Fitting a nanobody to a fungal nucleoside 2-deoxyribosyltransferase domain

An aspartate sits in a loop just beyond the end of a helix, flanked by alanines, a pair of threonines and a lysine-rich loop. This surface belongs to the target, a nucleoside 2-deoxyribosyltransferase domain-containing protein from Mollisiaceae, and the binder is a nanobody of 117 residues. None of these designs has been made or assayed; structures and outcomes alike are computed.

Target sequence: MSEPHSKFKLIRAPQPYPTTQPIVFLSGTIHYSSATDWRGHVSSSLSHLPITVLNPHRADWDSSWKEDIKFQPFKDQVNWELAGMEAADMLAVYFGTNTEAPITLMELGLAAREKGKKCVVACVDGYKKKGNVQVVCERYAIEVVSNEEELGKAVLVKLKELGVEGA

Starting nanobody: QVQLQESGGGLVQPGGSLRLSCAASGFTVSDHNMRWYRQAPGEEREFVAFISGIGGITNYADSVKGRFTISRDNGKNTLYLQMNSLKPEDTAVYFCVANFKTSPASWGQGTQVTVSS

The predicted pose of the binder on its target:
């Protein structure tokens, strides 16, 4: 495919990131029951644009880490995610088949009430709380799509609304 | 209806300071990510500064870091850009812009800053 835009940046947790260009935060299912690389697919579909994509998924996550506020590496990761969502112009949210995704649900809730943040949700058939997500998104005027390819396309439309060059 | 109106531009000598204001109506500035851009004649718009709605996270173009400060006053529903140590290359029309959930970004009309000896 064409080479990435020279200003395109893909930033993985816990790396610092600039906010010098529009930011898309990737919120969604973390692998333990799915092998899909939805974050890779979405990032690649956007790589021709002068934007920053924040990917909270990190290959060096230690599965022995306690999910406890007293455990600093976990707290640092959560704070990175919260700050990234706050800095983002848009959340791209993905709910995978046969997943619970409780953190993704919480992140959607935080974003849904924000009046000045764009959000697009892919809610795949077989996501356990699909109906609830659909109702919340309808209430808060959030576009819902069915898969990662549609998610990438919907994000492009929203980036055009932000005035992103080349979108 | 949404409206953004910039003010505070003018002519200033190198090394001087200006404070730009962006008065907003039709929405609350603290609910929205907002940016300052600038555009010199014949050039593309250039990012200057960013402030997030939630969290108040700020960032700056490398060319203005340490010299410019973005801020807001929620009581006045106004975004600011404090510009210090101004240089001739800062000469441009400065625009504020707000992002929205369901509509295109809204831009102000701009205010001219001229840095000249």

Numbering runs sequentially along each chain and follows no antibody scheme. The aspartate is target Asp89, which meets binder Arg35 in CDR1 and Asn99 in CDR3. CDR2 lies against target Thr19 and the helix bearing Ala83, Glu86 and Ala87, while CDR3 follows the target loop from Lys115 to Lys118. Each variant is built on the running best, initially the starting nanobody.

Ile57→Val, in CDR2, is predicted to be harmless but no improvement. Isoleucine rests against target Ala83, whereas the shorter valine only grazes Glu86, so that small contact seems to contribute little. Isoleucine stays.

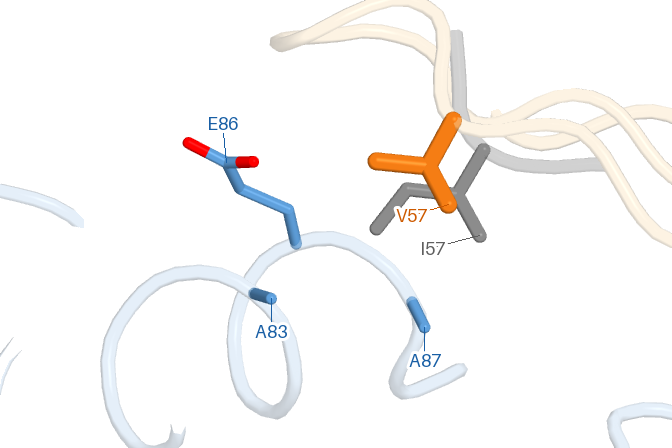
Ile57→Val near target Ala83, Glu86 and Ala87, with the old side chain gray, the new one orange and target residues blue. Here and below, any dashes link polar atoms that lie close in one sampled model; the discussion ignores those that don't recur across predictions.

Lys101→Trp, in CDR3, is predicted to weaken binding. The lysine lies along target Lys117 and hydrogen-bonds to the backbone of Ala112 and Tyr140, while its main chain bonds to Lys115 and Lys118. Tryptophan merely brushes target Leu162 in a shifted pose. A bulky ring probably cannot follow a slender, amine-tipped chain to those backbone carbonyls.

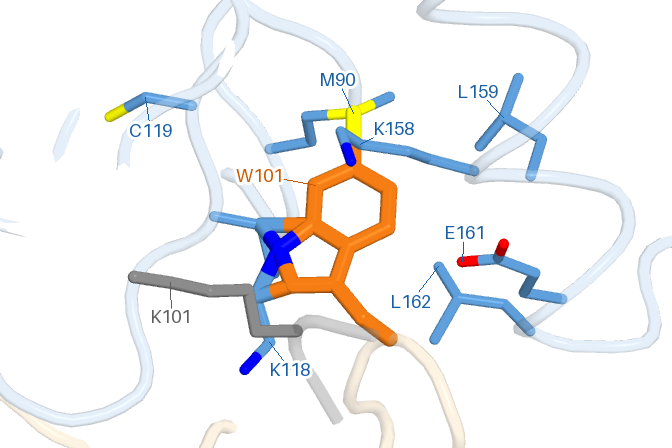
Lys101→Trp near target Lys118, Glu161 and Leu162, with the old binder laid onto the new pose.

With Asp31→Glu + Ile54→Ser, the modelled interaction gets weaker. In CDR1, position 31 trades a backbone hydrogen bond with target Gly116 for a salt bridge to Lys115. In CDR2, position 54 trades packing against target Glu86 and Glu114 for a hydrogen bond to Glu114. Binder Asn99 also loses its bond to target Asp89. The new polar contacts apparently fail to repay these losses, though neither replacement can be blamed alone.

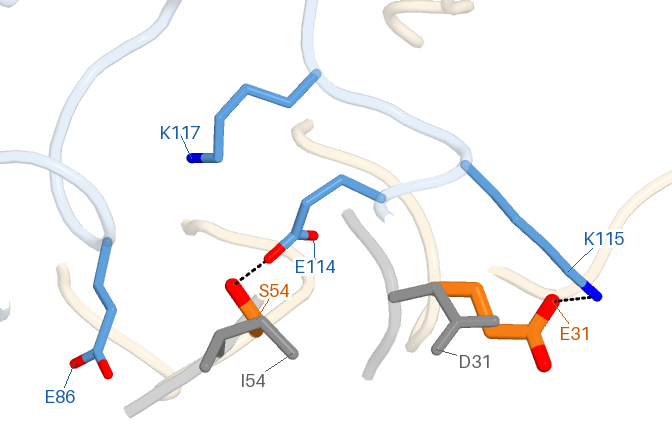
Asp31→Glu + Ile54→Ser near target Glu86, Glu114, Lys115 and Lys117.

His32→Tyr + Lys101→Arg is predicted to be very harmful. In CDR1, tyrosine keeps histidine's contact with target Gly116 but loses Lys115, and the arginine finds no stable partner. Positive charge alone may be insufficient at position 101, although the two effects are not separated.

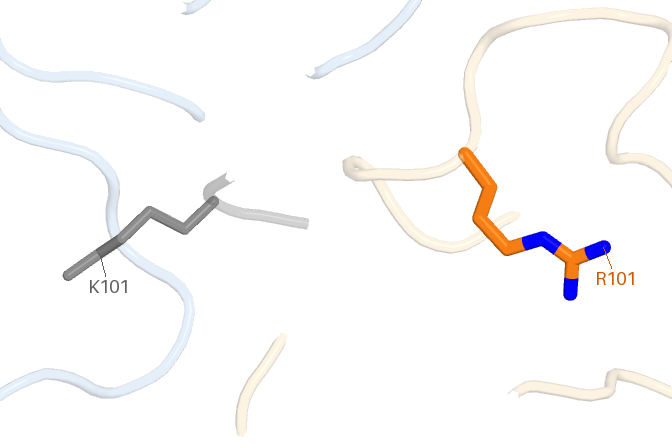
Lys101→Arg, with the old binder laid onto the new pose and no target residue close enough to draw.

Arg35→Asn is predicted to weaken binding greatly. Arginine forms a salt bridge with target Asp89, which the short, neutral asparagine cannot replace, and the nanobody can no longer be placed reliably on the target. This suggests that the charge pair anchors the complex.

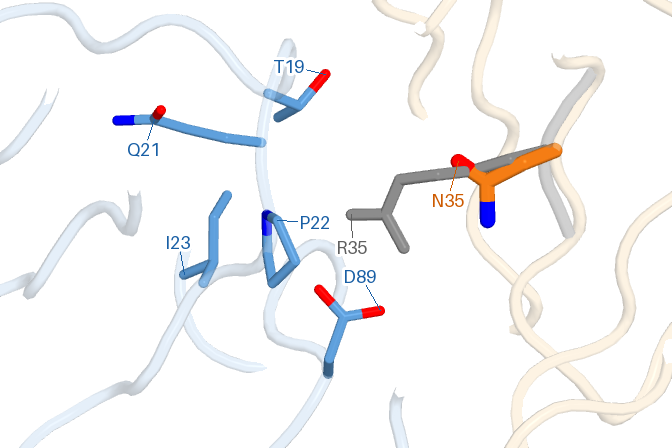
Arg35→Asn, laid onto the earlier design's pose, near target Thr19, Pro22 and Asp89.

Arg35→Tyr makes the modelled interaction weaker. Tyrosine hydrogen-bonds to target Asp89 and packs against it and Leu162, while binder Asn99 loses its bond to that aspartate. Reaching the carboxylate may explain why tyrosine costs less than asparagine, but a neutral donor seems a poor substitute for a charged one.

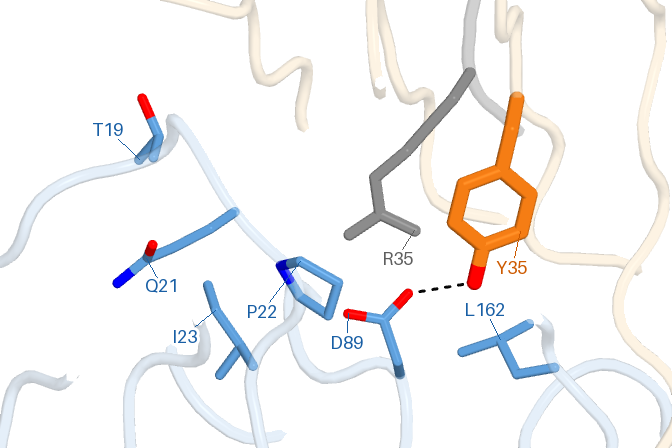
Arg35→Tyr near target Pro22, Asp89 and Leu162.

Ile57→Arg is predicted to strengthen binding and gives the new running best. Arginine packs against target Ala83 as isoleucine does. Elsewhere, binder Asn33 gains a hydrogen bond to target Asp89, and binder Lys101 loses its backbone bond to target Lys115. A positive charge near target Glu86 may help, but the contacts do not settle the cause.

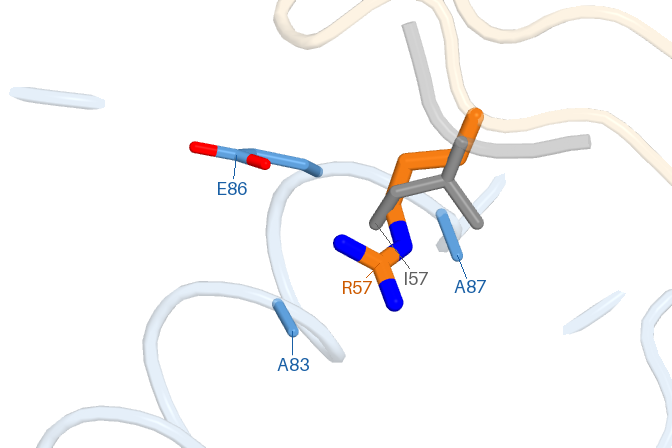
Ile57→Arg near target Ala83, Glu86 and Ala87.

With Arg57→Phe + Ser103→Glu, the modelled interaction gets much weaker. Phenylalanine leans on target Ala87 instead of Ala83, while position 103, in CDR3, keeps its main-chain bond to target Lys118. Binder Asn33 and Asn99 both lose their bonds to target Asp89. Removing a positive charge and adding a negative one may suit the site's acidic residues poorly.

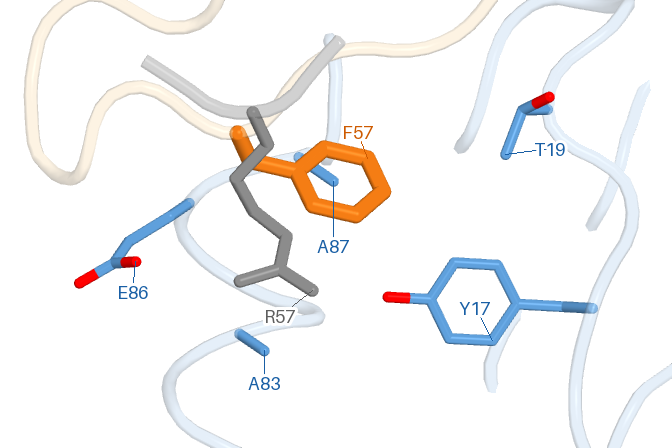
Arg57→Phe near target Ala83, Glu86 and Ala87.

Asn33→Ile + Lys101→Asp is predicted to weaken binding sharply. Asn33, in CDR1, bonds to target Asp89 and the backbone of Ala88, and binder Lys101 to the backbone of target Ala112 and Tyr140. The variant has no dependable pose, perhaps because neither new side chain can donate such bonds.

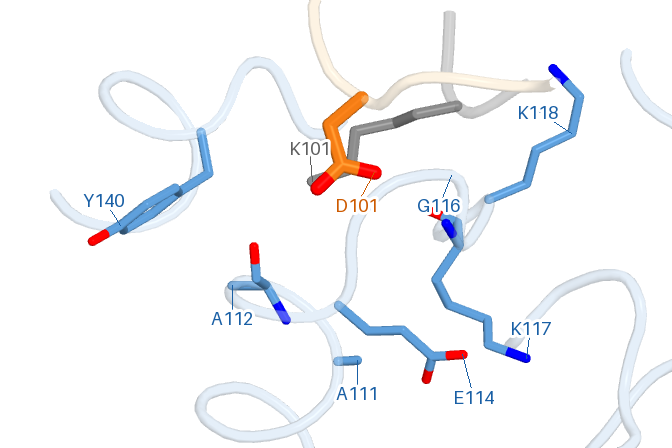
Lys101→Asp near target Ala112, Glu114, Lys117 and Tyr140.

Arg35→Ser + Lys101→Thr is predicted to be severely harmful, again leaving the binding geometry uncertain. Two long, positive side chains become short and neutral, probably putting both target Asp89 and the backbone of Ala112 and Tyr140 out of reach.

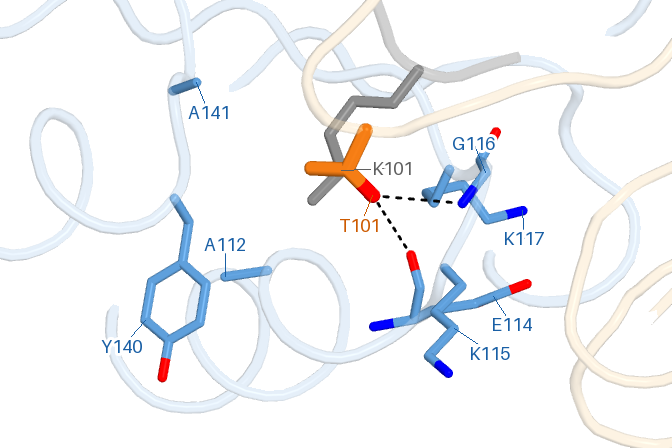
Lys101→Thr near target Ala112, Lys117 and Tyr140.

Phe100→Gln, in CDR3, leaves predicted binding about the same, and the running best is unchanged. Either residue bonds to target Lys118 through its main chain, which may explain why the ring is dispensable. Nearby, binder Asn33 lets go of target Asp89, and binder Asn99 switches to that aspartate's backbone.

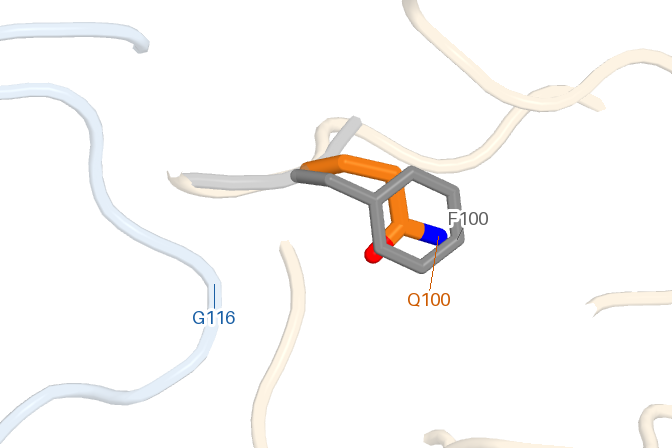
Phe100→Gln near target Gly116.

Phe50→Met, in CDR2, is predicted to be harmful. Phenylalanine covers target Thr19 and Ala87, whereas methionine scarcely reaches Ala87. A broad, rigid ring likely suits these small side chains better than a flexible chain does.

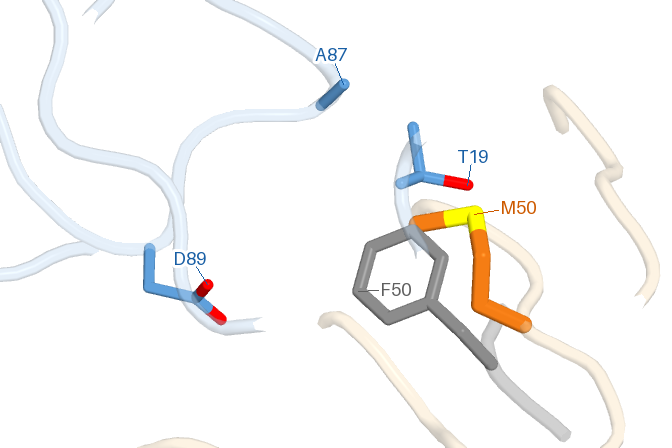
Phe50→Met near target Thr19, Ala87 and Asp89.

Asn99→Lys makes the modelled interaction far weaker. Contact with target Leu162 survives, but the hydrogen bond to Asp89 disappears and the pose shifts. Although lysine complements aspartate in charge, it may be too long here, or be repelled by binder Arg35.

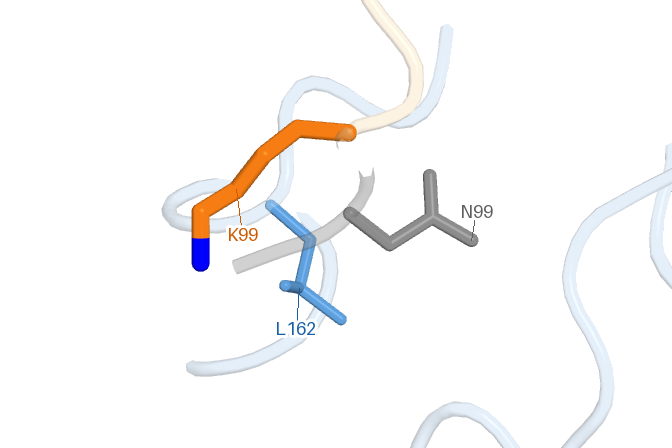
Asn99→Lys near target Leu162, with the old binder laid onto the new pose.

Ser103→Glu on its own is predicted to weaken binding. The main-chain bond to target Lys118 persists, while binder Asn33 loses its bond to target Asp89. Repulsion from nearby target Glu161 is a plausible cause. The penalty is smaller than that of Arg57→Phe + Ser103→Glu, implying that the phenylalanine adds a cost in that pair.

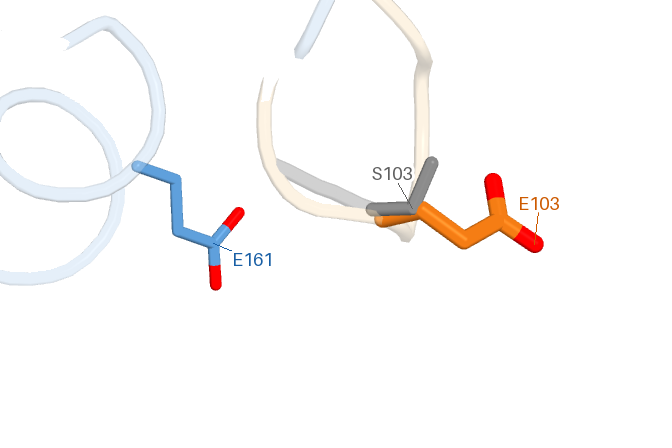
Ser103→Glu near target Glu161.

Ser103→Gly is predicted to be helpful, and it joins Arg57 in the running best. The main chain at this position now bonds to target Glu161 as well as Lys118, and binder Lys101 gains bonds to the backbone of target Glu114 and Lys117. Glycine's flexibility may let CDR3 settle closer. The bond from binder Asn33 to target Asp89 is lost here too, so it appears inessential.

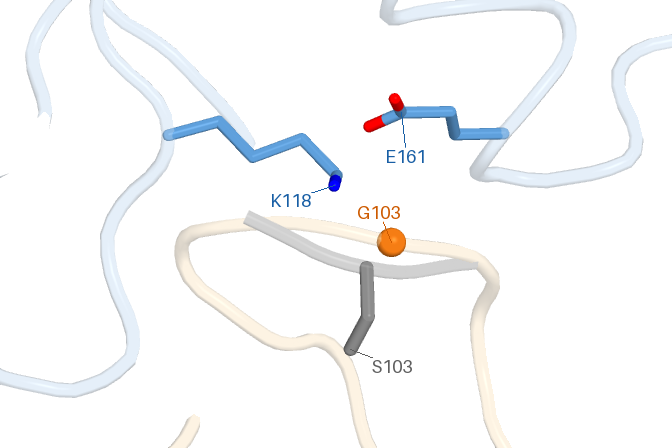
Ser103→Gly near target Lys118 and Glu161.

Asn33→Leu is predicted to be harmless, with no gain, so asparagine stays. Hydrogen bonds to the backbone of target Ala87 and Ala88 give way to packing against Asp89, apparently an even exchange between side chains of similar size.

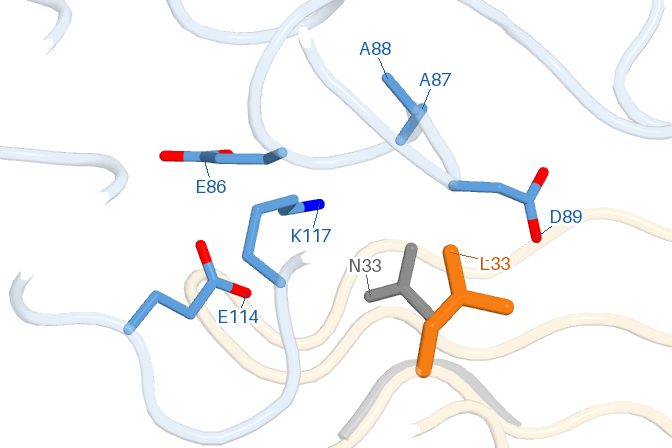
Asn33→Leu near target Ala87, Ala88 and Asp89.

With Ser52→Thr + Phe100→Gln, the modelled interaction gets stronger, and both replacements are kept. In CDR2, serine only skims target Glu86, while threonine, with its extra methyl group, packs against Glu86 and Ala87. Position 100 retains its main-chain bond to target Lys118. Binder Arg57 gains a bond to the backbone of target Ala83, and binder Lys101 loses its bond to target Glu114. Since Phe100→Gln alone makes little difference in an earlier background, threonine is the likelier contributor, though it is not tried alone.

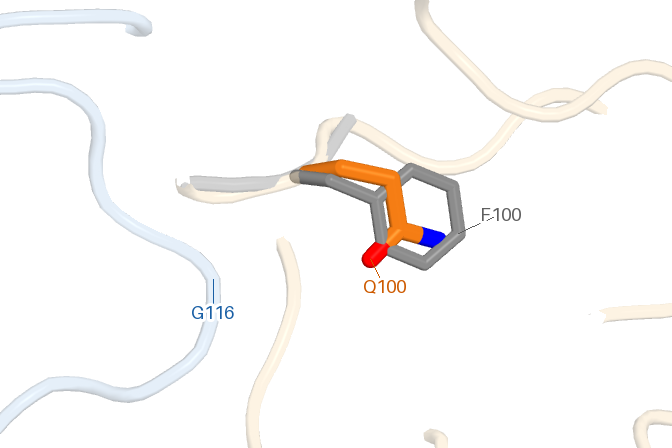
Phe100→Gln beside target Gly116.

The overall best design carries Ser52→Thr + Ile57→Arg + Phe100→Gln + Ser103→Gly and is predicted to bind far better than the start. In its confidently modelled interface, Arg57 also forms a salt bridge with target Glu86.

Final nanobody: QVQLQESGGGLVQPGGSLRLSCAASGFTVSDHNMRWYRQAPGEEREFVAFITGIGGRTNYADSVKGRFTISRDNGKNTLYLQMNSLKPEDTAVYFCVANQKTGPASWGQGTQVTVSS

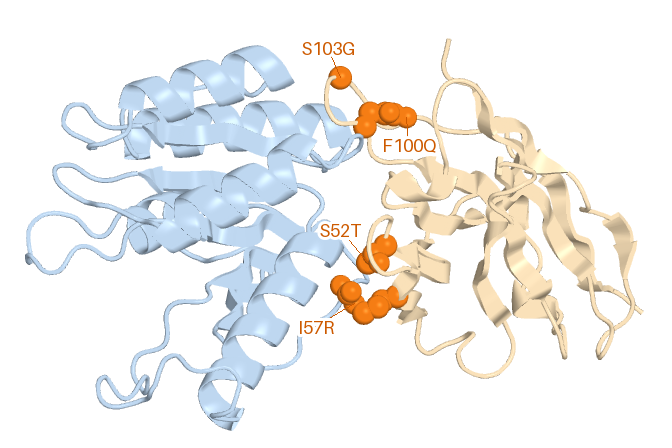
The whole final complex, with the target pale blue, the binder pale orange and side chains that differ from the start as orange spheres.

The predictions favor a binder that meets target Asp89 with arginine at position 35 and a compact hydrogen-bonding asparagine at 99, and that reaches the target backbone around Ala112 with lysine at 101. Along the target helix, they favor an aromatic ring at binder position 50, arginine at 57 and probably threonine at 52. Glycine suits position 103, where the main chain makes the contacts, while position 33 accepts leucine and position 100 accepts glutamine. They argue against neutral residues at 35, methionine at 50, lysine at 99, a bulky ring at 101 and a negative charge at 103.